Side-chain replacements in an antibody against a DUF6471 protein

The target is a DUF6471 domain-containing protein from Alphaproteobacteria: MPVDEKDWEEMVKNMLRAQMMLEGVSYAALADRLAELGIMDNELNLRNKVSRGRFTAVFFMQCMMALGADRLKMPASVEEAARKGGAQAIARAQGAEQ

The starting antibody Fv, numbered sequentially along each of VH and VL: VH: QVQLQQSGPRLVRPSQTLSLTCAISGDSVTGSVVIWSWIRQSPSRGLEWLGRTLYVLPWINDYAVSVKSRITVNPDTSRNQFTLQLNSVTPEDTALYYCARFTFDLLAFDIWGQGTLVTVSS VL: QSALTQPASVSGSPGQSITISCTGTSSEVENLKAVSWYQQHPDKAPKVLLYEDSKRASGVSSRFSGSKSGNTASLTISGLQAEDQADYHCSSFAKGRTIVFGGGTKLTVL

The predicted pose of the binder on its target:
Amino acid sequence: MPVDEKDWEEMVKNMLRAQMMLEGVSYAALADRLAELGIMDNELNLRNKVSRGRFTAVFFMQCMMALGADRLKMPASVEEAARKGGAQAIARAQGAEQ
Amino acid sequence: QVQLQQSGPRLVRPSQTLSLTCAISGDSVTGSVVIWSWIRQSPSRGLEWLGRTLYVLPWINDYAVSVKSRITVNPDTSRNQFTLQLNSVTPEDTALYYCARFTFDLLAFDIWGQGTLVTVSS
Amino acid sequence: QSALTQPASVSGSPGQSITISCTGTSSEVENLKAVSWYQQHPDKAPKVLLYEDSKRASGVSSRFSGSKSGNTASLTISGLQAEDQADYHCSSFAKGRTIVFGGGTKLTVL
Repeated sequence: MPVDEKDWEEMVKNMLRAQMMLEGVSYAALADRLAELGIMDNELNLRNKVSRGRFTAVFFMQCMMALGADRLKMPASVEEAARKGGAQAIARAQGAEQ
Repeated sequence: QVQLQQSGPRLVRPSQTLSLTCAISGDSVTGSVVIWSWIRQSPSRGLEWLGRTLYVLPWINDYAVSVKSRITVNPDTSRNQFTLQLNSVTPEDTALYYCARFTFDLLAFDIWGQGTLVTVSS
Repeated sequence: QSALTQPASVSGSPGQSITISCTGTSSEVENLKAVSWYQQHPDKAPKVLLYEDSKRASGVSSRFSGSKSGNTASLTISGLQAEDQADYHCSSFAKGRTIVFGGGTKLTVL
């Protein structure tokens, strides 16, 4: 099954959100860190931009640098990177057993 | 509804390995925006975060400095669970052990297991 | 010696307001990040009350409020009720991608 554009969007969204979780940085705190780098944004706009996964590579790098990332670890596959937690993923796995 | 069900021994001898399991229902251990953690509680130390595992390809693990040399947290995707191994235990490792889910939406532990009291003694 | 310092105990009468502090006191917590608060009744697992300093978890009464200023976070319980008698724990992030908890505060309702 080919991987569609939505899977790519989910991958980059999850990479950025994972880094935020690891560093304990909320969207409000990310806005503050970006401001220290001279990049003006706000909590609501950041939340919307990140959740869509269609942000530019420049924006992604700005966020990763604001989060203190010193290297990027590539996912083994797009399917794995796009994988979501929660009820939808569990429902699919449980249904497949039938 | 997400639930965490703990299992494992309640008595462990000094120098042995403490092993605990946390089974997940209503969620997946491979959730990209979810971190699975172990936390323990004792009268002398209160709540103490021990470590975590996160599926971000590959799996990422982080551990508290105090236990880093002795601890492993392992996901098990086939059984939808994660485990704690703590090697070379001493009586100071006697505590009530919890597994817990940490979510991006909260940056906090929103679901906890029922707790397992582990006694380390001869 | 906890990286987050809480008072060991606080007390209040029904209807009063009380405040529990949580202060970063070590180099591991130099700039206090997002703080979460947990309520723990005897023989029960902790339950999240507040996250991101002041946001209430689902189902948590508006009597619970939070704030953060500088390196100190505060949990305030207004209209104190008997069922609020519990242990309260704060948590935040520390160096090395680690998480820390405060020592805990026992709230007694007279």

All structures, and all gains, losses or ties in binding, are computed rather than measured.

Should we worry that VH R52Y might harm binding? Yes, binding is predicted to worsen. VH R52 lies against target L22 and hydrogen-bonds to its backbone. Tyrosine keeps the contact but not the bond, and VH I60 also loses touch with that leucine. The missing bond probably contributes. The starting Fv stays the working design until a replacement improves on it.

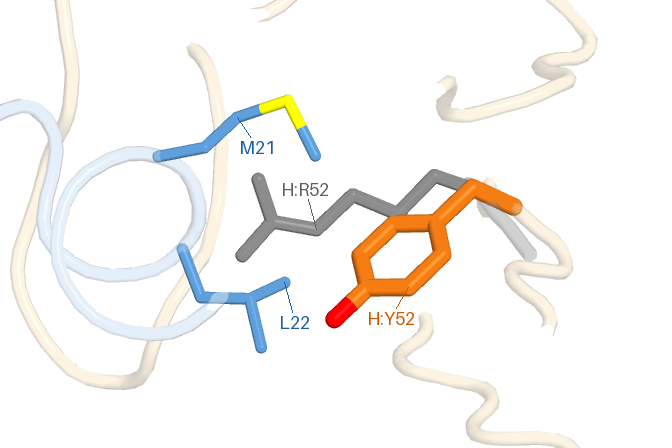
VH R52Y beside target M21 and L22, with the old side chain gray, the new one orange and target residues blue. In every panel, a dashed line is a polar contact in that particular model; the discussion ignores those that don't recur across predictions.

True or false: VH F104W would cost the antibody some binding? True, and the predicted loss is large. VH F104 nestles among target R17, M20, M21 and Y27. With tryptophan, no reliable bound arrangement emerges, so there are no new contacts to interpret. The double ring may be too big for this site.

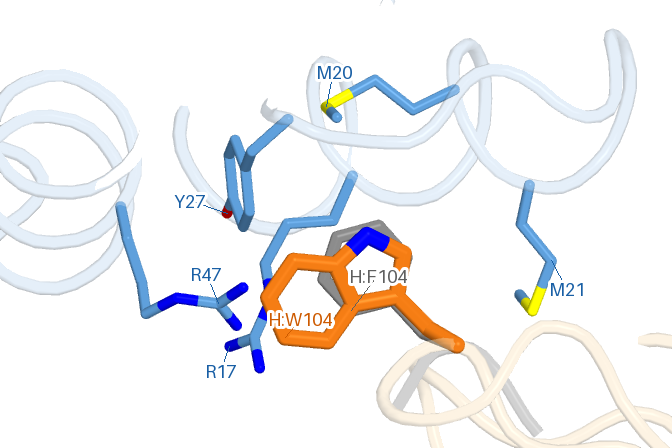
VH F104W with target R17, M20, M21, Y27 and R47.

Is the VL F93L variant expected to keep, gain or lose binding? It is likely to lose a great deal. VL F93 rests on target G24, and the leucine variant cannot be placed with confidence. Glycine leaves the backbone exposed, and a flat ring plausibly covers it better than a branched side chain.

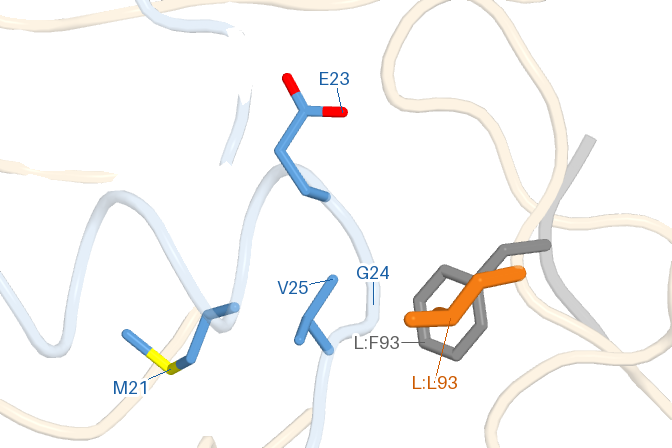
VL F93L, laid onto the working design's pose, with target M21, E23, G24 and V25.

Is there reason to fear for binding with VL F93Q? Yes, it is predicted to weaken. Glutamine still touches target G24 and adds hydrogen bonds to the backbone of target L22 and E23, while VL R97 gains a salt bridge to target E23. These polar gains apparently do not make up for the ring.

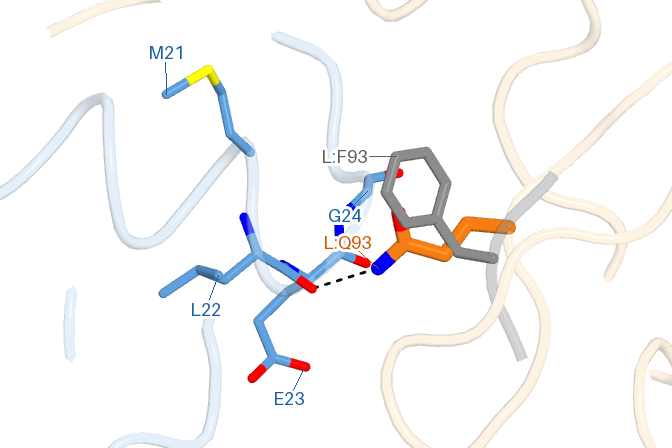
VL F93Q with target M21, L22, E23 and G24.

True or false: VH T103N would weaken binding? True, modelled binding falls sharply. Threonine only grazes target M21, and asparagine makes no lasting contact. Elsewhere, VH Y55 reaches target R83 and VH D105 forms a salt bridge with target R17, but VH R52, F104 and L107 lose their packing against target L22, Y27 and M21 respectively. The threonine may help shape CDR-H3 for its neighbours.

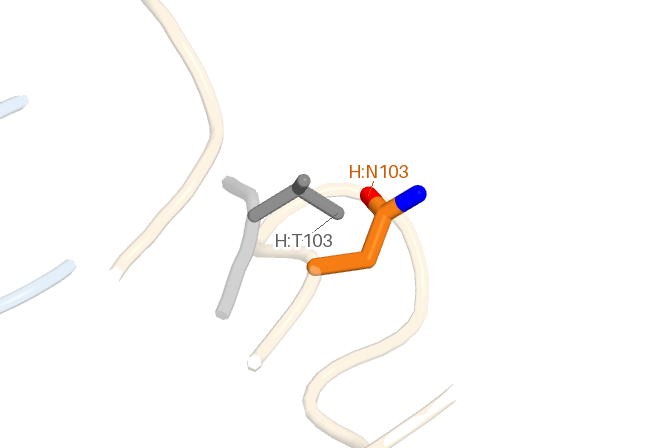
VH T103N, with no target residue near enough to be drawn.

Would VH T30W keep, gain or lose binding? It is likely to keep about the same. Threonine brushes target R83, whereas tryptophan lies against target I90, and VH S32 gains a hydrogen bond to target N14. The added contacts bring no clear benefit, and the replacement is not carried forward.

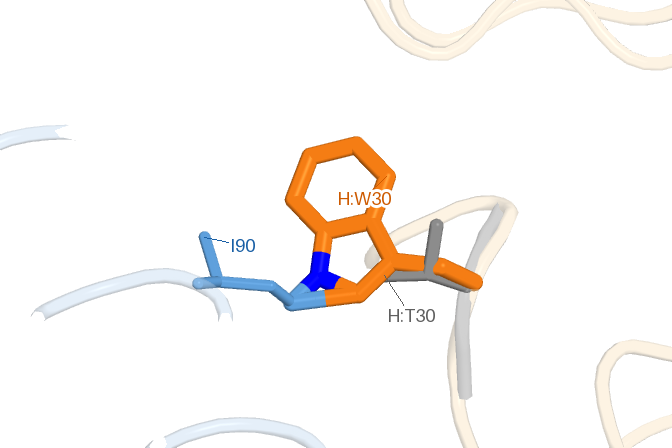
VH T30W near target I90, with the old binder laid onto the new pose.

Should we be concerned that VH R52N might spoil binding? Yes, predicted binding is far worse. The variant has no dependable pose. Asparagine is probably too short to reach the backbone of target L22 as arginine does, and it also lacks the bulk that lets tyrosine stay in contact.

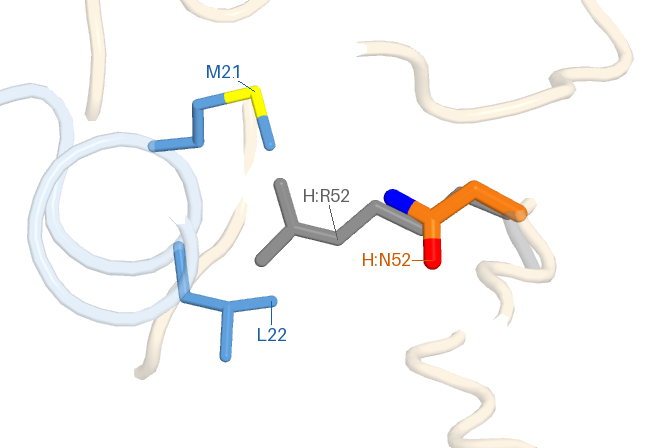
VH R52N, laid onto the working design's pose, with target M21 and L22.

True or false: VH P58Y would give up some binding? False; it is predicted to gain. Both proline and tyrosine touch target K73, but now VH V56 also meets target M15 and VH L57 meets target M11. Removing the rigid proline may let CDR-H2 settle against these methionines. The variant becomes the working design.

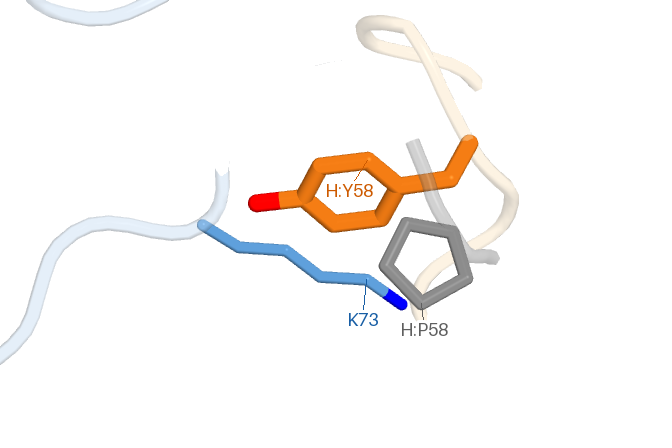
VH P58Y beside target K73.

What should we expect of binding after VH F104P? A large loss is likely. Proline retains target M21 but gives up the ring's contacts with target R17, M20 and Y27, and VH L107 leaves target V25. New contacts from VH V33 to target N14 and A18 do not compensate. Taken with the tryptophan step, this suggests a site sized for phenylalanine, though proline may also distort the loop.

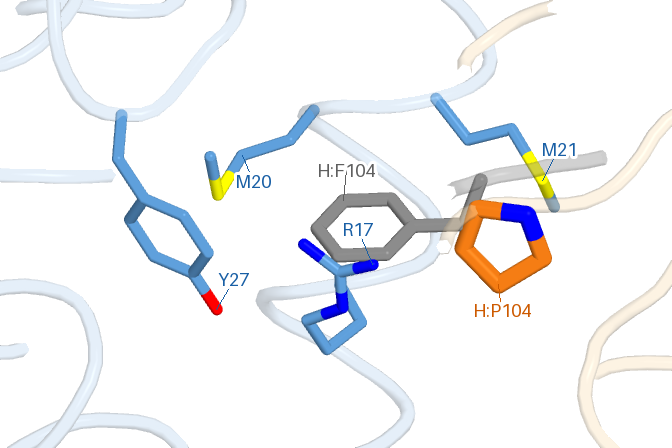
VH F104P with target R17, M20, M21 and Y27.

Is VL F93L a worry now that VH Y58 is in place? Yes, binding is again predicted to be much worse. Phenylalanine covers target G24, while leucine once more yields no trustworthy pose. The improvement in CDR-H2 does not seem to relieve the need for this ring.

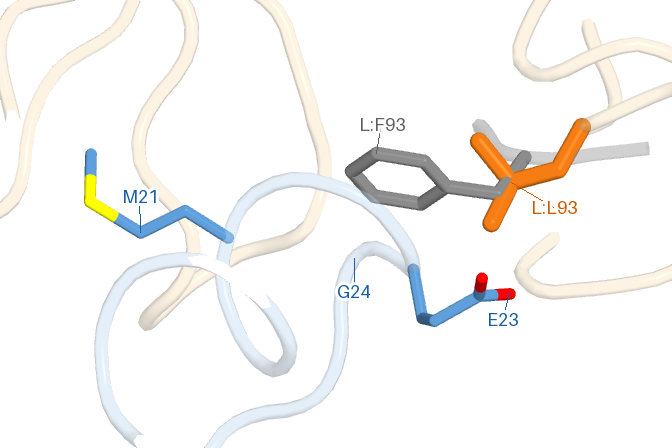
VL F93L with target M21, E23 and G24.

True or false: VH Y58Q would sacrifice binding? False; predicted binding is about the same. Glutamine touches target K73 as tyrosine does, VH L57 joins it there, and VH L107 loses target V25. The earlier gain therefore seems to come from removing proline or adding reach, with no need for an aromatic ring. The working design keeps VH Y58.

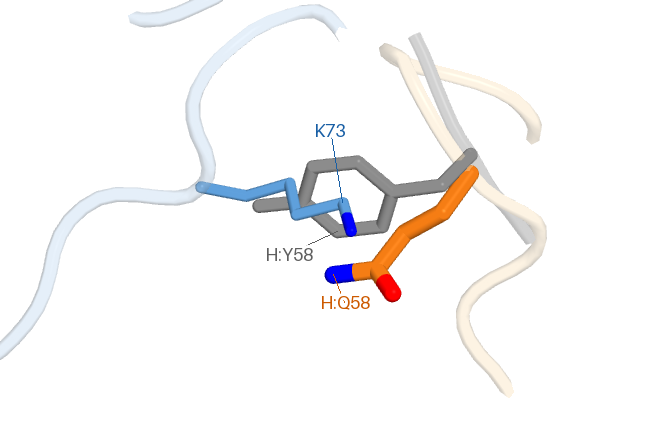
VH Y58Q beside target K73.

Is VH L54F likely to preserve, raise or lower binding? It is expected to lower it greatly. Leucine sits against target L22. Phenylalanine touches target M21 as well, but the pose shifts: VH R52 loses both its hydrogen bond and its packing with target L22, and VH V56 leaves target M15. The larger side chain seems to wedge its neighbours away.

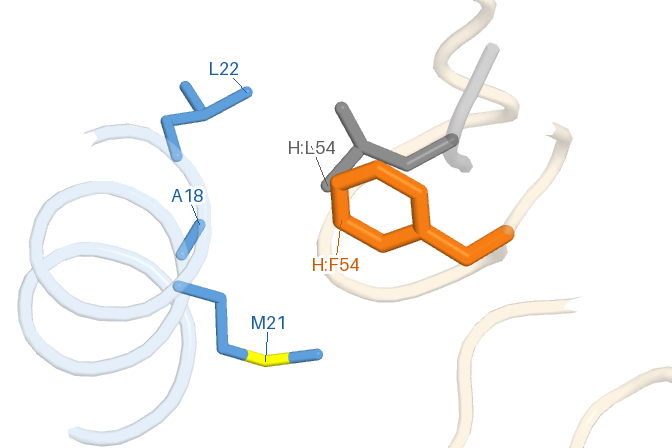
VH L54F with target A18, M21 and L22.

Should we fear that VH V33N will damage binding? No, it is predicted to enhance it. Valine leans on target R17, whereas asparagine only skims target N14, R17 and M21. The contacts do not explain the gain, although an amide may suit these partly polar surroundings. VH N33 joins VH Y58 in the working design.

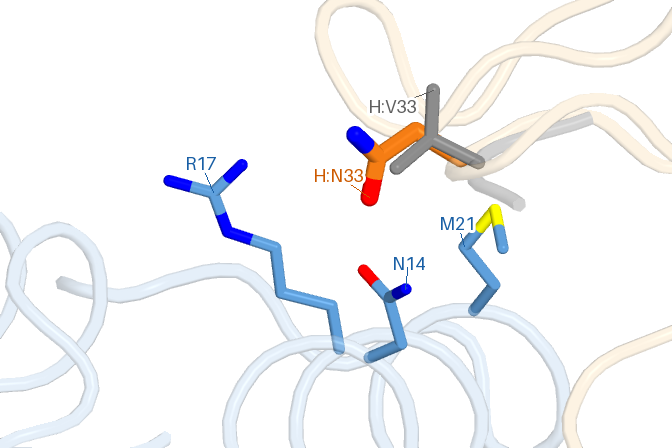
VH V33N with target N14, R17 and M21.

True or false: VH L57F would reduce binding? False; computed binding improves. Leucine touches target M11, M15, P75 and K84. Phenylalanine leaves that lysine, keeps the rest and adds target K73, M74 and E80. The backbone of VH T30 gains a hydrogen bond to target R83, VH Y55 trades target K84 for R83 and A87, and VH V56 leaves target A18. A ring plausibly fills this methionine-rich patch better, and the replacement enters the working design.

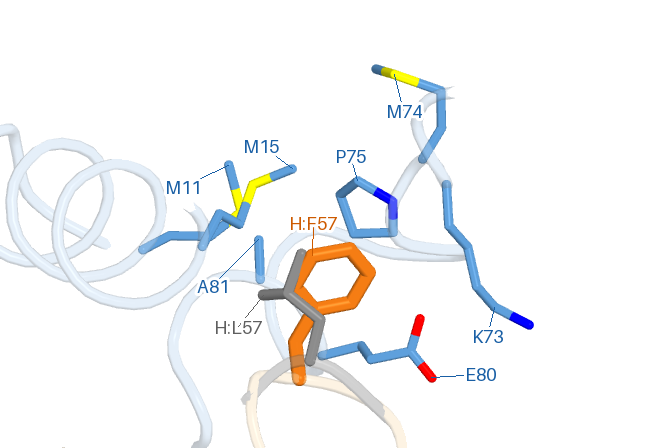
VH L57F among target M11, M15, K73, M74, P75 and E80, with the old binder laid onto the new pose.

Would binding hold, rise or fall with VH L107D? It is likely to fall. Leucine spans target M21, V25 and S26, while aspartate hardly reaches the methionine. VH N33 gains a hydrogen bond to target R17, but VH W59 and T77 lose backbone hydrogen bonds to target Q94 and Q88 respectively. A short, charged side chain probably suits this largely nonpolar spot poorly, so leucine stays.

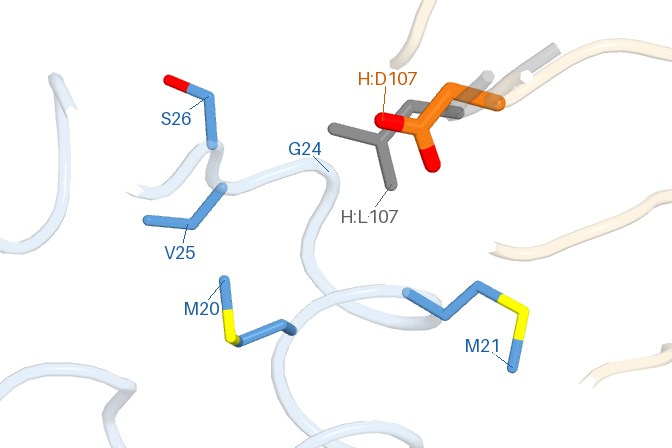
VH L107D with target M20, M21, G24, V25 and S26.

Need we worry about binding with VL K33Y? No, the prediction is essentially unchanged. Lysine hydrogen-bonds to the backbone of target E23 but sits near the like charge of target R33. Tyrosine gives up both and lies against target G24 and V25. VH L107 and VL F93 gain contacts nearby, while VH Y55 and W59 lose some around target A87 and A91. Gains and losses may cancel, and the working design keeps lysine.

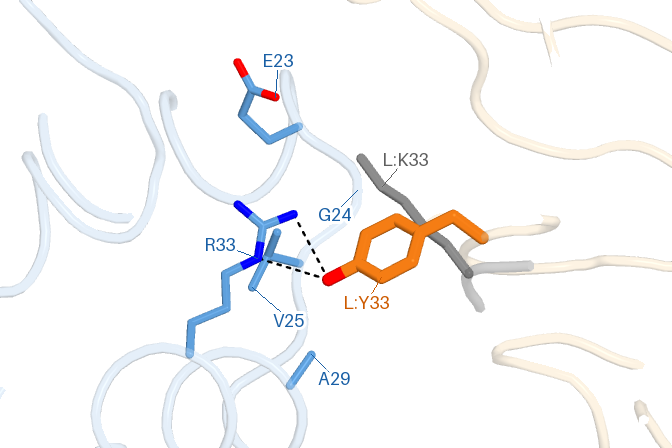
VL K33Y with target E23, G24, V25, A29 and R33.

The best design overall carries VH V33N, L57F and P58Y, and is predicted to bind far better than the start, with a confidently modelled interface: VH: QVQLQQSGPRLVRPSQTLSLTCAISGDSVTGSNVIWSWIRQSPSRGLEWLGRTLYVFYWINDYAVSVKSRITVNPDTSRNQFTLQLNSVTPEDTALYYCARFTFDLLAFDIWGQGTLVTVSS VL: QSALTQPASVSGSPGQSITISCTGTSSEVENLKAVSWYQQHPDKAPKVLLYEDSKRASGVSSRFSGSKSGNTASLTISGLQAEDQADYHCSSFAKGRTIVFGGGTKLTVL

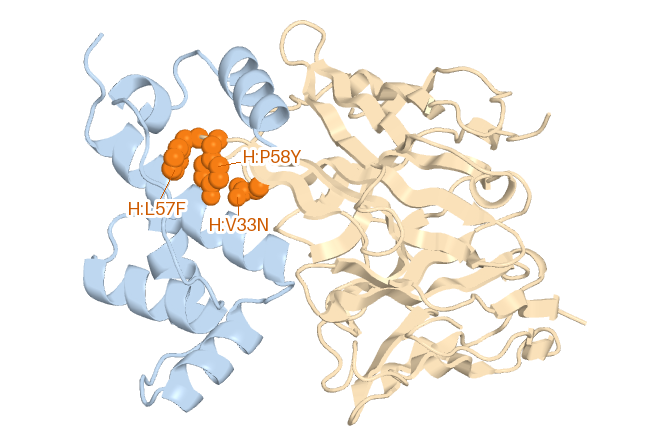
The final complex, with the target pale blue, the binder pale orange and the side chains of VH V33N, L57F and P58Y as orange spheres.

The predictions favor a binder that fits closely around target M21 to G24. That means phenylalanine at VH 104 between target R17, M20, M21 and Y27, a flat ring at VL 93 over target G24, and arginine at VH 52 to bond with the backbone of target L22. Modest nonpolar side chains such as leucine suit VH 54 and 107, and threonine is preferred to asparagine at VH 103 despite making little contact.

They also favor an aromatic ring at VH 57 against target M11, M15 and M74, tyrosine or glutamine over proline at VH 58, and asparagine over valine at VH 33. VH 30 and VL 33 tolerate the aromatic residues tried without clear gain. The changes to avoid are extra bulk at VH 54 or 104, proline at VH 104, a negative charge at VH 107, and giving up VH R52 or the VL F93 ring, even when new hydrogen bonds take that ring's place.